# Designing an antibody against a Balneolales copper-binding protein

Our target was a copper-binding protein from Balneolales: MTHNRLLPLLLFAFLPFSFASCGEKEPAAADEVYEVRGRYLSTDMRGESISVVHETIPDVMNAMRMSLRIDDPTVSDGLQTGDVIRFDMVRTEAGWYARNIEVLPPETELDLPENLQDVGLPQ

Our starting antibody Fv, numbered sequentially along each chain: VH: EVQLVESGGGLVQPGGSLRLSCATSGFDFDEYMMSWVRQPPGKALEWLGFILSEDFLSTTEYSASVKGRFSISRDNSQSILYLQMNTLRAEDSATYYCARAGKFTNILGYWGQGTSVTVSS VL: DIVMTQSPSSLAVSAGEKVTMSCKSSQSLYDSIVKKNYLAWYQQKPGQSPKLLIYWASTRASGVPDRFTGSGSGTDFTLTINGVQAEDLAVYYCKQDNYLSTFGGGTKLELK

Predicted starting complex, target first:
């Protein structure tokens, strides 16, 4: 029976975060924003996210491919696979978003590891 | 206390499918990257793939050896990581480990005890 | 894919000796933006799951004894055990994390 703290467990759960949860929560942090450069790969079929290969984001993550939410399908209008872009990666309560996407000159060289240099380019 | 417990291993025929589970507890599962790693008997460790947190839409990446045949997913409400293995081959016989990575890095700080998969006719 | 080559494949030493083992990558693992190498070392004792020893080439994981030291940068990395103990009998793996991870083939440490 004790194991069921599940219960409430959840709280979520934890707690640790948004959960309302406990009285002694840390103050809510302001939304974090990072300026990111990368190569646009695709927009999902529902227009709710884009896939990108991005440069290292200092103190957050190394260069990799990942998907990011966008506010609506028109955000990616005019993007083509392989475009070099600059965008704001914004942390919100709903997750991370790509915002303010700007296409950079095609000759812009990204600082990517060799194993990522050709991701999203024609073979 | 962080705990990872794999299950679902067993004997399967070549060409078959199997789904492994990794039940987790003791941490905020939805905030972490997770990886699967395998080890054939008497051989080296082989990293298979990772899955990012839901904040990054659970983006997955795979090693070339399993891409297209294996699929990683997660159930954040139950704190369970999955590995779906399709089109199994004899060389997929191994002990399979789940591992908790960092929130943003694939440094594998916590490992399960492993579950054994044997692909044999 | 980044290939990781470990050497030697095995070695036997007496307790108390200093041991070094090598890990080489086919591409640089150094990220000049964050000034870190994406390399980790893992220990796997007989019959056990792997355990993280070192990350970012030289940072000891929590609870790892001071006798374990990681060094190197770029493509060449070394794990050193200063004063090997019986409990260090294991296979040691390096792993690169520069996007898609790759393990080395391992170095098996035996005691004479």
């Amino acid at each position: 029976m004790t194991h069921n703290r599940l219960l409430p467990l959840l709280l979520f759960a934890f707690l640790p975060f948004s959960f309302a949860s406990c009285g002694e929560k840390e103050p809510a942090a302001a939304d974090e924003v990072y300026e990111v450069r990368g190569r646009y790969l695709s927009t999902d079929m529902r227009g709710e996210s884009i896939s990108v290969v991005h440069e290292t984001i200092p103190d957050v993550m190394n260069a990799m491919r990942m998907s990011l939410r966008i506010d609506d399908p028109t955000v990616s209008d005019g993007l083509q696979t392989g475009d070099v872009i600059r965008f704001d990666m914004v942390r919100t309560e709903a997750g991370w978003y790509a915002r303010n996407i700007e296409v950079l000159p095609p000759e812009t060289e990204l600082d990517l590891p060799e194993n990522l240099q050709d991701v999203g380019l024609p073979q | 206390e962080v705990q990872l417990v794999e299950s679902g291993g067993g004997l399967v025929q070549p060409g078959g499918s199997l789904r492994l589970s990794c039940a987790t507890s003791g941490f905020d599962f939805d905030e972490y990257m997770m990886s699967w790693v395998r080890q054939p008997p008497g051989k080296a460790l082989e990293w298979l793939g990772f899955i990012l947190s839901e904040d990054f839409l659970s983006t997955t990446e795979y090693s070339a050896s399993v891409k297209g045949r294996f699929s990683i997913s997660r159930d954040n409400s139950q704190s369970i990581l999955y590995l779906q293995m399709n089109t199994l081959r004899a060389e997929d016989s191994a002990t399979y480990y789940c591992a908790r990575a960092g929130k943003f890095t694939n440094i594998l700080g916590y490992w399960g005890q492993g579950t054994s998969v044997t692909v044999s006719s | 894919d980044i290939v990781m080559t470990q050497s030697p494949s095995s070695l036997a030493v007496s307790a108390g000796e200093k041991v070094t083992m090598s890990c080489k990558s086919s591409q640089s693992l150094y990220d000049s933006i964050v000034k870190k190498n994406y390399l980790a070392w893992y220990q796997q004792k007989p019959g056990q799951s792997p355990k993280l020893l070192i990350y970012w080439a030289s940072t000891r994981a929590s609870g790892v004894p001071d006798r374990f030291t990681g060094s190197g940068s770029g493509t060449d990395f070394t794990l050193t055990i200063n004063g090997v103990q019986a409990e260090d009998l294991a296979v040691y793996y390096c792993k690169q994390d520069n996007y898609l991870s790759t393990f080395g083939g391992g170095t098996k440490l035996e005691l004479k």

Every structure and outcome here came from a computer prediction, not a bench measurement.

## Heavy CDR3 and light CDR1

The first candidate changed K to F at heavy position 103 and I to R at light position 33. It ranked far better than the start. The lysine had no steady contact, whereas phenylalanine lay along target residues E24 to P27. The isoleucine had rested on target P58; the longer, positive arginine reached an acidic patch, meeting target E55 and forming a salt bridge with D111. Either edit could explain the gain, and both were carried forward.

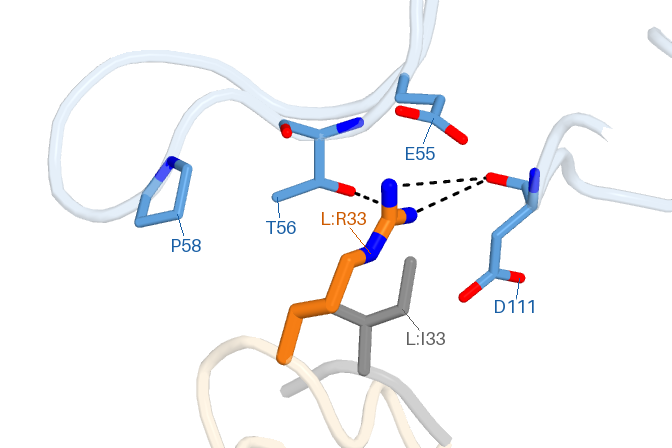
I to R at light position 33, old side chain gray and new orange, with target E55, T56, P58 and D111 in blue. In every panel, a dashed line is a polar contact in that particular model; only those that persist from model to model count as bonds in the text.

Next came three heavy edits: E to S at position 31, D to F at 55 and F to P at 104. The modelled interaction got stronger, making this the incumbent. Serine removed a negative charge near target E26, plausibly easing repulsion. Heavy F55 still touched target W96 but lacked the aspartate's backbone hydrogen bond to R69. Proline gave up most of phenylalanine's broad contact, kept target M61, and gained a backbone-to-backbone hydrogen bond with N62.

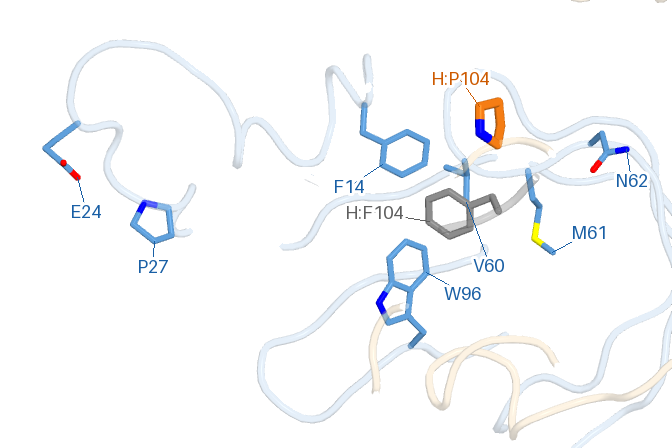
F to P at heavy position 104, with target E24, V60, M61 and N62.

We then saw P to I at heavy position 104, Y to R at light 38 and L to I at light 100. The calculation strongly disfavored them. Heavy I104 lay against target V60 and M61 but lost the backbone bond with N62. Light R38 added its own hydrogen bond to target N62, evidently without compensating, while light 100 only grazed target N115 either way.

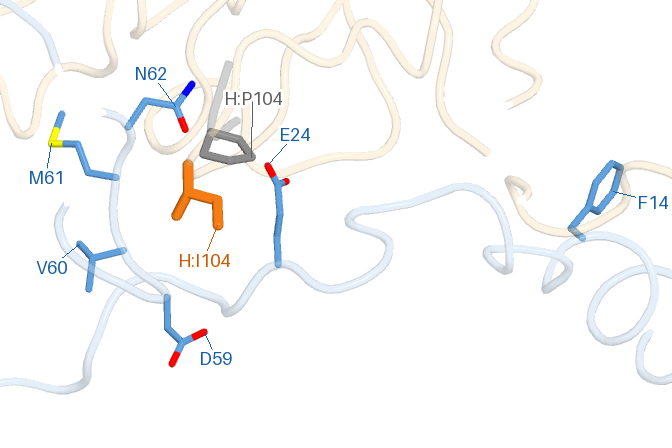
P to I at heavy position 104, with target V60, M61 and N62.

## Heavy CDR2 and the light loops

Another candidate combined L to Q at heavy position 57, D to N at light 31 and Y to N at light 38. It ranked far below the incumbent. Leucine had nestled against the target's S67 to R69 strand, which polar glutamine only brushed. Light N31 preserved the hydrogen bond to target T56, but the small light N38 scarcely reached target N62. Looser packing at two sites seemed the likely cost.

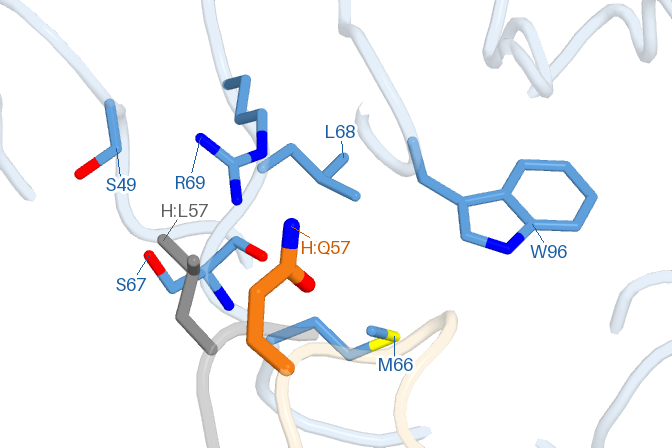
L to Q at heavy position 57, with target S67, L68 and R69.

With F to L at heavy position 55 and Y to H at light 99, the modelled interaction got weaker. Leucine actually gained backbone hydrogen bonds with target R69 and W96. Histidine, however, kept target M64 and L116 while losing N115 and V119, suggesting that its smaller ring covered this surface less well.

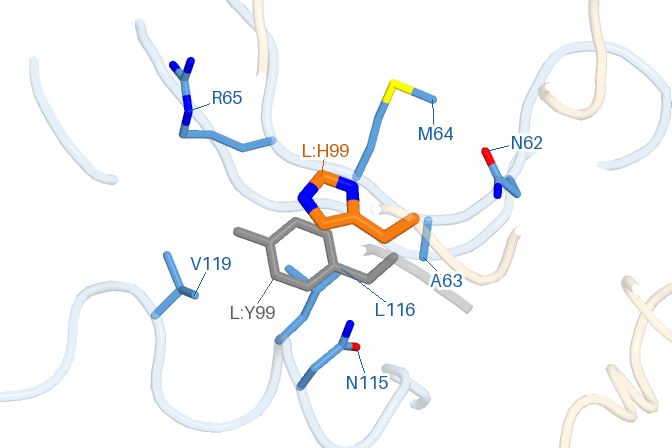
Y to H at light position 99, with target M64, N115, L116 and V119.

What about F to Y at heavy position 55, with D to L at light 97? That ranked worse. The ring still met target W96, and light 97 kept its backbone bond to target N62. Those contacts explained little, although nearby light Y99 slipped off target N115 and V119.

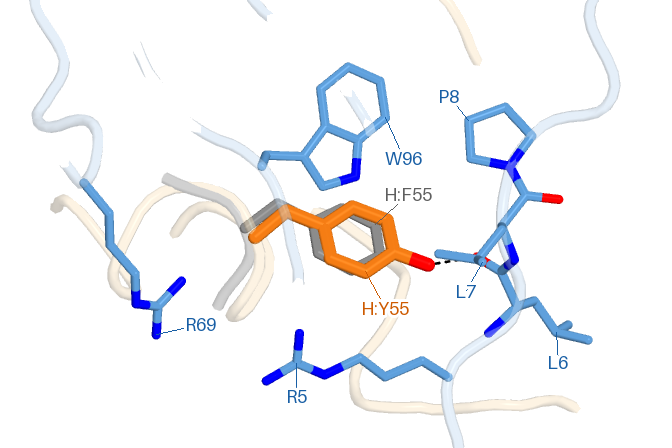
F to Y at heavy position 55, with target R69 and W96.

## Along the target from V60 to R69

The next candidate restored two starting residues, P to F at heavy position 104 and R to I at light 33. It was strongly disfavored by the calculation. Phenylalanine regained target E24, P27 and V60 but surrendered the backbone bond with N62. Isoleucine touched only target P58, unable to replace arginine's salt bridge, by then with E55, or its hydrogen bond to T56.

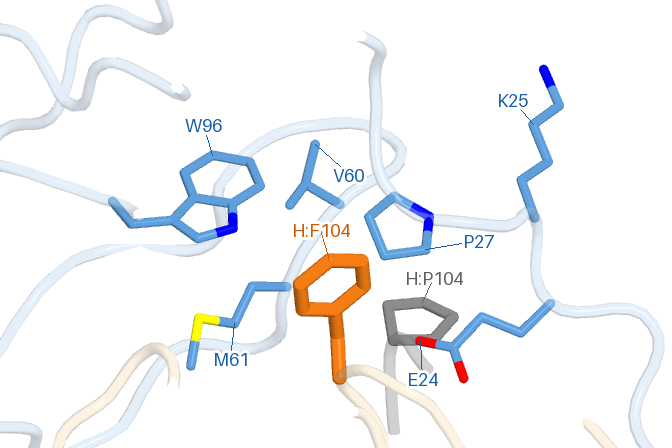
P to F at heavy position 104, the old binder laid onto the new pose, with target E24, P27, V60 and M61.

Changing F to Y at heavy position 50 and L to H at heavy 57 made the modelled interaction much weaker. Either ring at heavy 50 merely skimmed target M64. Histidine kept target S67 and R69 but lost L68, and in the shifted pose heavy E54 lost its salt bridge to target R69.

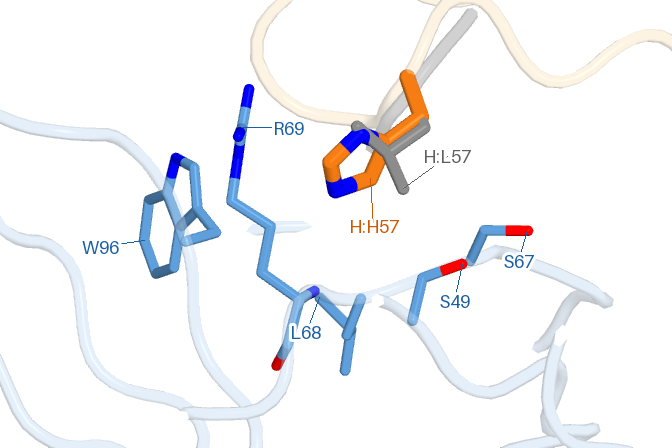
L to H at heavy position 57, with target S67, L68 and R69.

Then came P to L at heavy position 104 and N to L at light 98, which ranked far worse. Light 98 stayed against target P113. Heavy L104, like isoleucine and phenylalanine before it, contacted target V60 and M61 without the N62 backbone bond. Perhaps proline's rigid ring shaped the loop for that bond, though no candidate changed it alone.

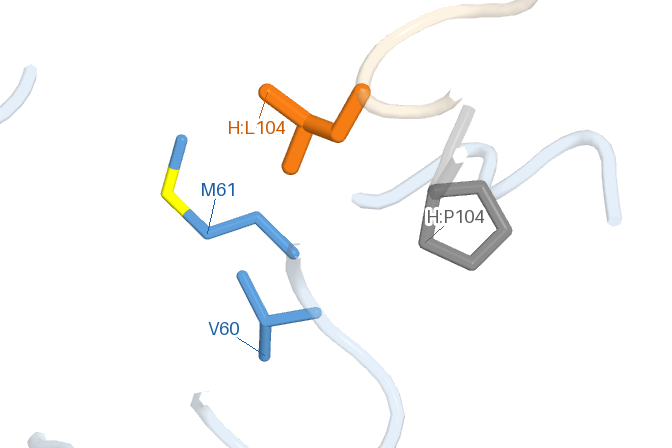
P to L at heavy position 104, the old binder overlaid on the new pose, with target V60 and M61.

A further candidate carried L to I at heavy position 57, T to L at heavy 59 and R to S at light 33. The calculation disfavored it by a wide margin. Isoleucine retained its predecessor's partners, but heavy L59, lacking a hydroxyl, lost the hydrogen bond to target S67's backbone. Short, neutral serine gave up the salt bridge to target E55. Lost polar contacts offered a plausible explanation.

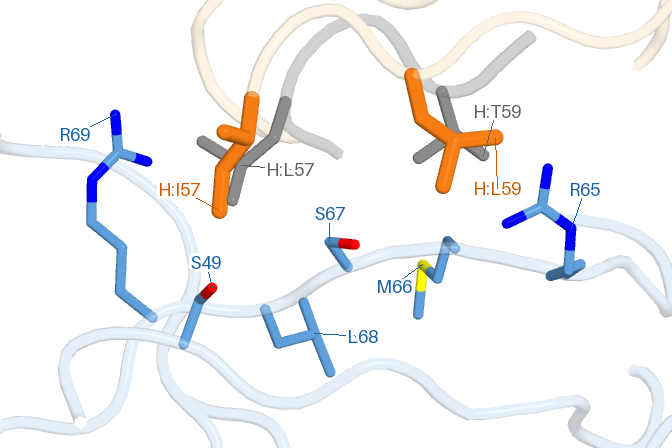
L to I at heavy position 57 and T to L at heavy 59, with target R65 through R69.

## Around the target's D59 and D111

Next were S to G at heavy position 58, V to Q at light 34 and N to F at light 98. This candidate ranked better and became the incumbent. Valine had leaned on target P58, whereas glutamine's amide hydrogen-bonded to both the side chain and backbone of target D59. Heavy 58 still had no steady contact, and light 98 remained on target P113. The new bonds may have helped, as may one gained between light S32 and target D111.

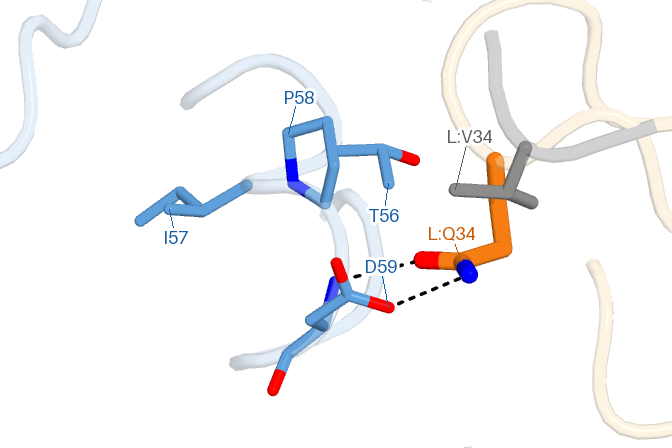
V to Q at light position 34, with target P58 and D59.

After Y to W at heavy position 32, F to I at heavy 103 and D to L at light 31, the modelled interaction got much weaker. Neither ring at heavy 32 steadily met the target. Heavy F103 had covered target D59 and V60, while isoleucine hardly reached D59. Light L31 traded the hydrogen bond to target T56 for contact with charged D111, probably a poor match for a greasy side chain.

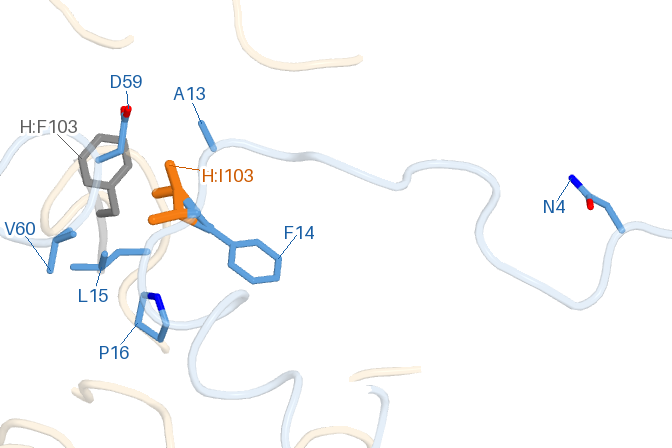
F to I at heavy position 103, with target D59 and V60.

Pairing A to G at heavy position 101 with S to R at light 32 left the ranking about level, so the incumbent stayed. Heavy 101 had no steady partner in either form. Arginine turned serine's hydrogen bond with target D111 into a salt bridge, without evident benefit.

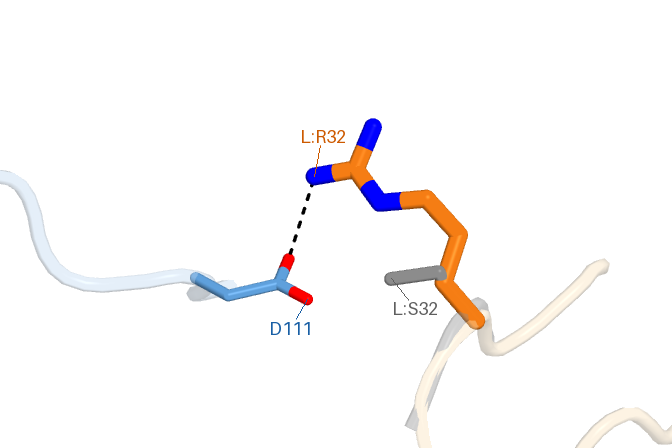
S to R at light position 32, with target D111.

## The target's R69 strand and N62

Another candidate brought L to A at heavy position 57, R to Y at heavy 100 and Y to F at light 38. It ranked far worse. Alanine still met target S67 and R69, phenylalanine still met target N62, and heavy Y100 only grazed target L11, so direct contacts hardly explained the drop. The pose shifted, though, costing heavy E54 its salt bridge to target R69 and light Q34 a hydrogen bond to target D59.

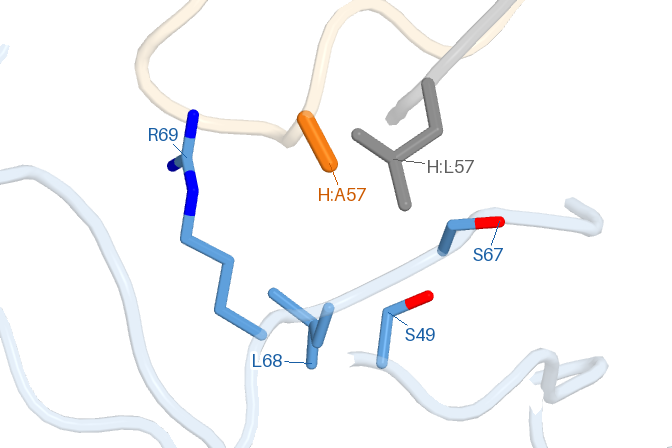
L to A at heavy position 57, with target S67, L68 and R69.

## The whole interface

The overall best ranked far above the start, with a confidently predicted interface. It carried the edits to heavy S31, F55, G58, F103 and P104, and light R33, Q34 and F98.

Its sequences were: VH: EVQLVESGGGLVQPGGSLRLSCATSGFDFDSYMMSWVRQPPGKALEWLGFILSEFFLGTTEYSASVKGRFSISRDNSQSILYLQMNTLRAEDSATYYCARAGFPTNILGYWGQGTSVTVSS VL: DIVMTQSPSSLAVSAGEKVTMSCKSSQSLYDSRQKKNYLAWYQQKPGQSPKLLIYWASTRASGVPDRFTGSGSGTDFTLTINGVQAEDLAVYYCKQDFYLSTFGGGTKLELK

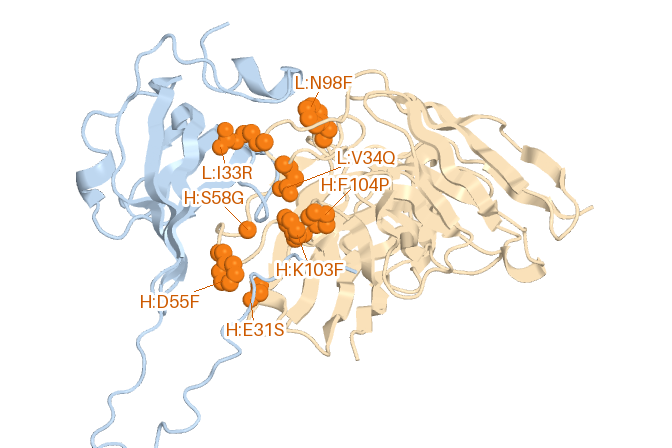
The final complex, target pale blue and binder pale orange, with side chains that differ from the start as orange spheres.

So what did this target want? Since edits always came in groups, each preference remained an inference. Along the target's M64 to R69 strand, the predictions favored hydrophobic heavy L52, F56 and L57, a hydroxyl at heavy 59, and acidic heavy E54 and E61 facing the arginines. In heavy CDR3 they favored an aromatic at 103 and proline at 104, although proline's bond to target N62 was not among the final contacts.

On the light chain, they favored polar D31, R33 and Q34 against the target's E55 to D59 loop, and aromatic Y38, F98 and Y99 beside target N62 and P113 to L116. They disfavored candidates that replaced heavy L57, put larger hydrophobic residues at heavy 104, shrank light Y99, or stripped the polar contacts from heavy 59, light 31 or light 33.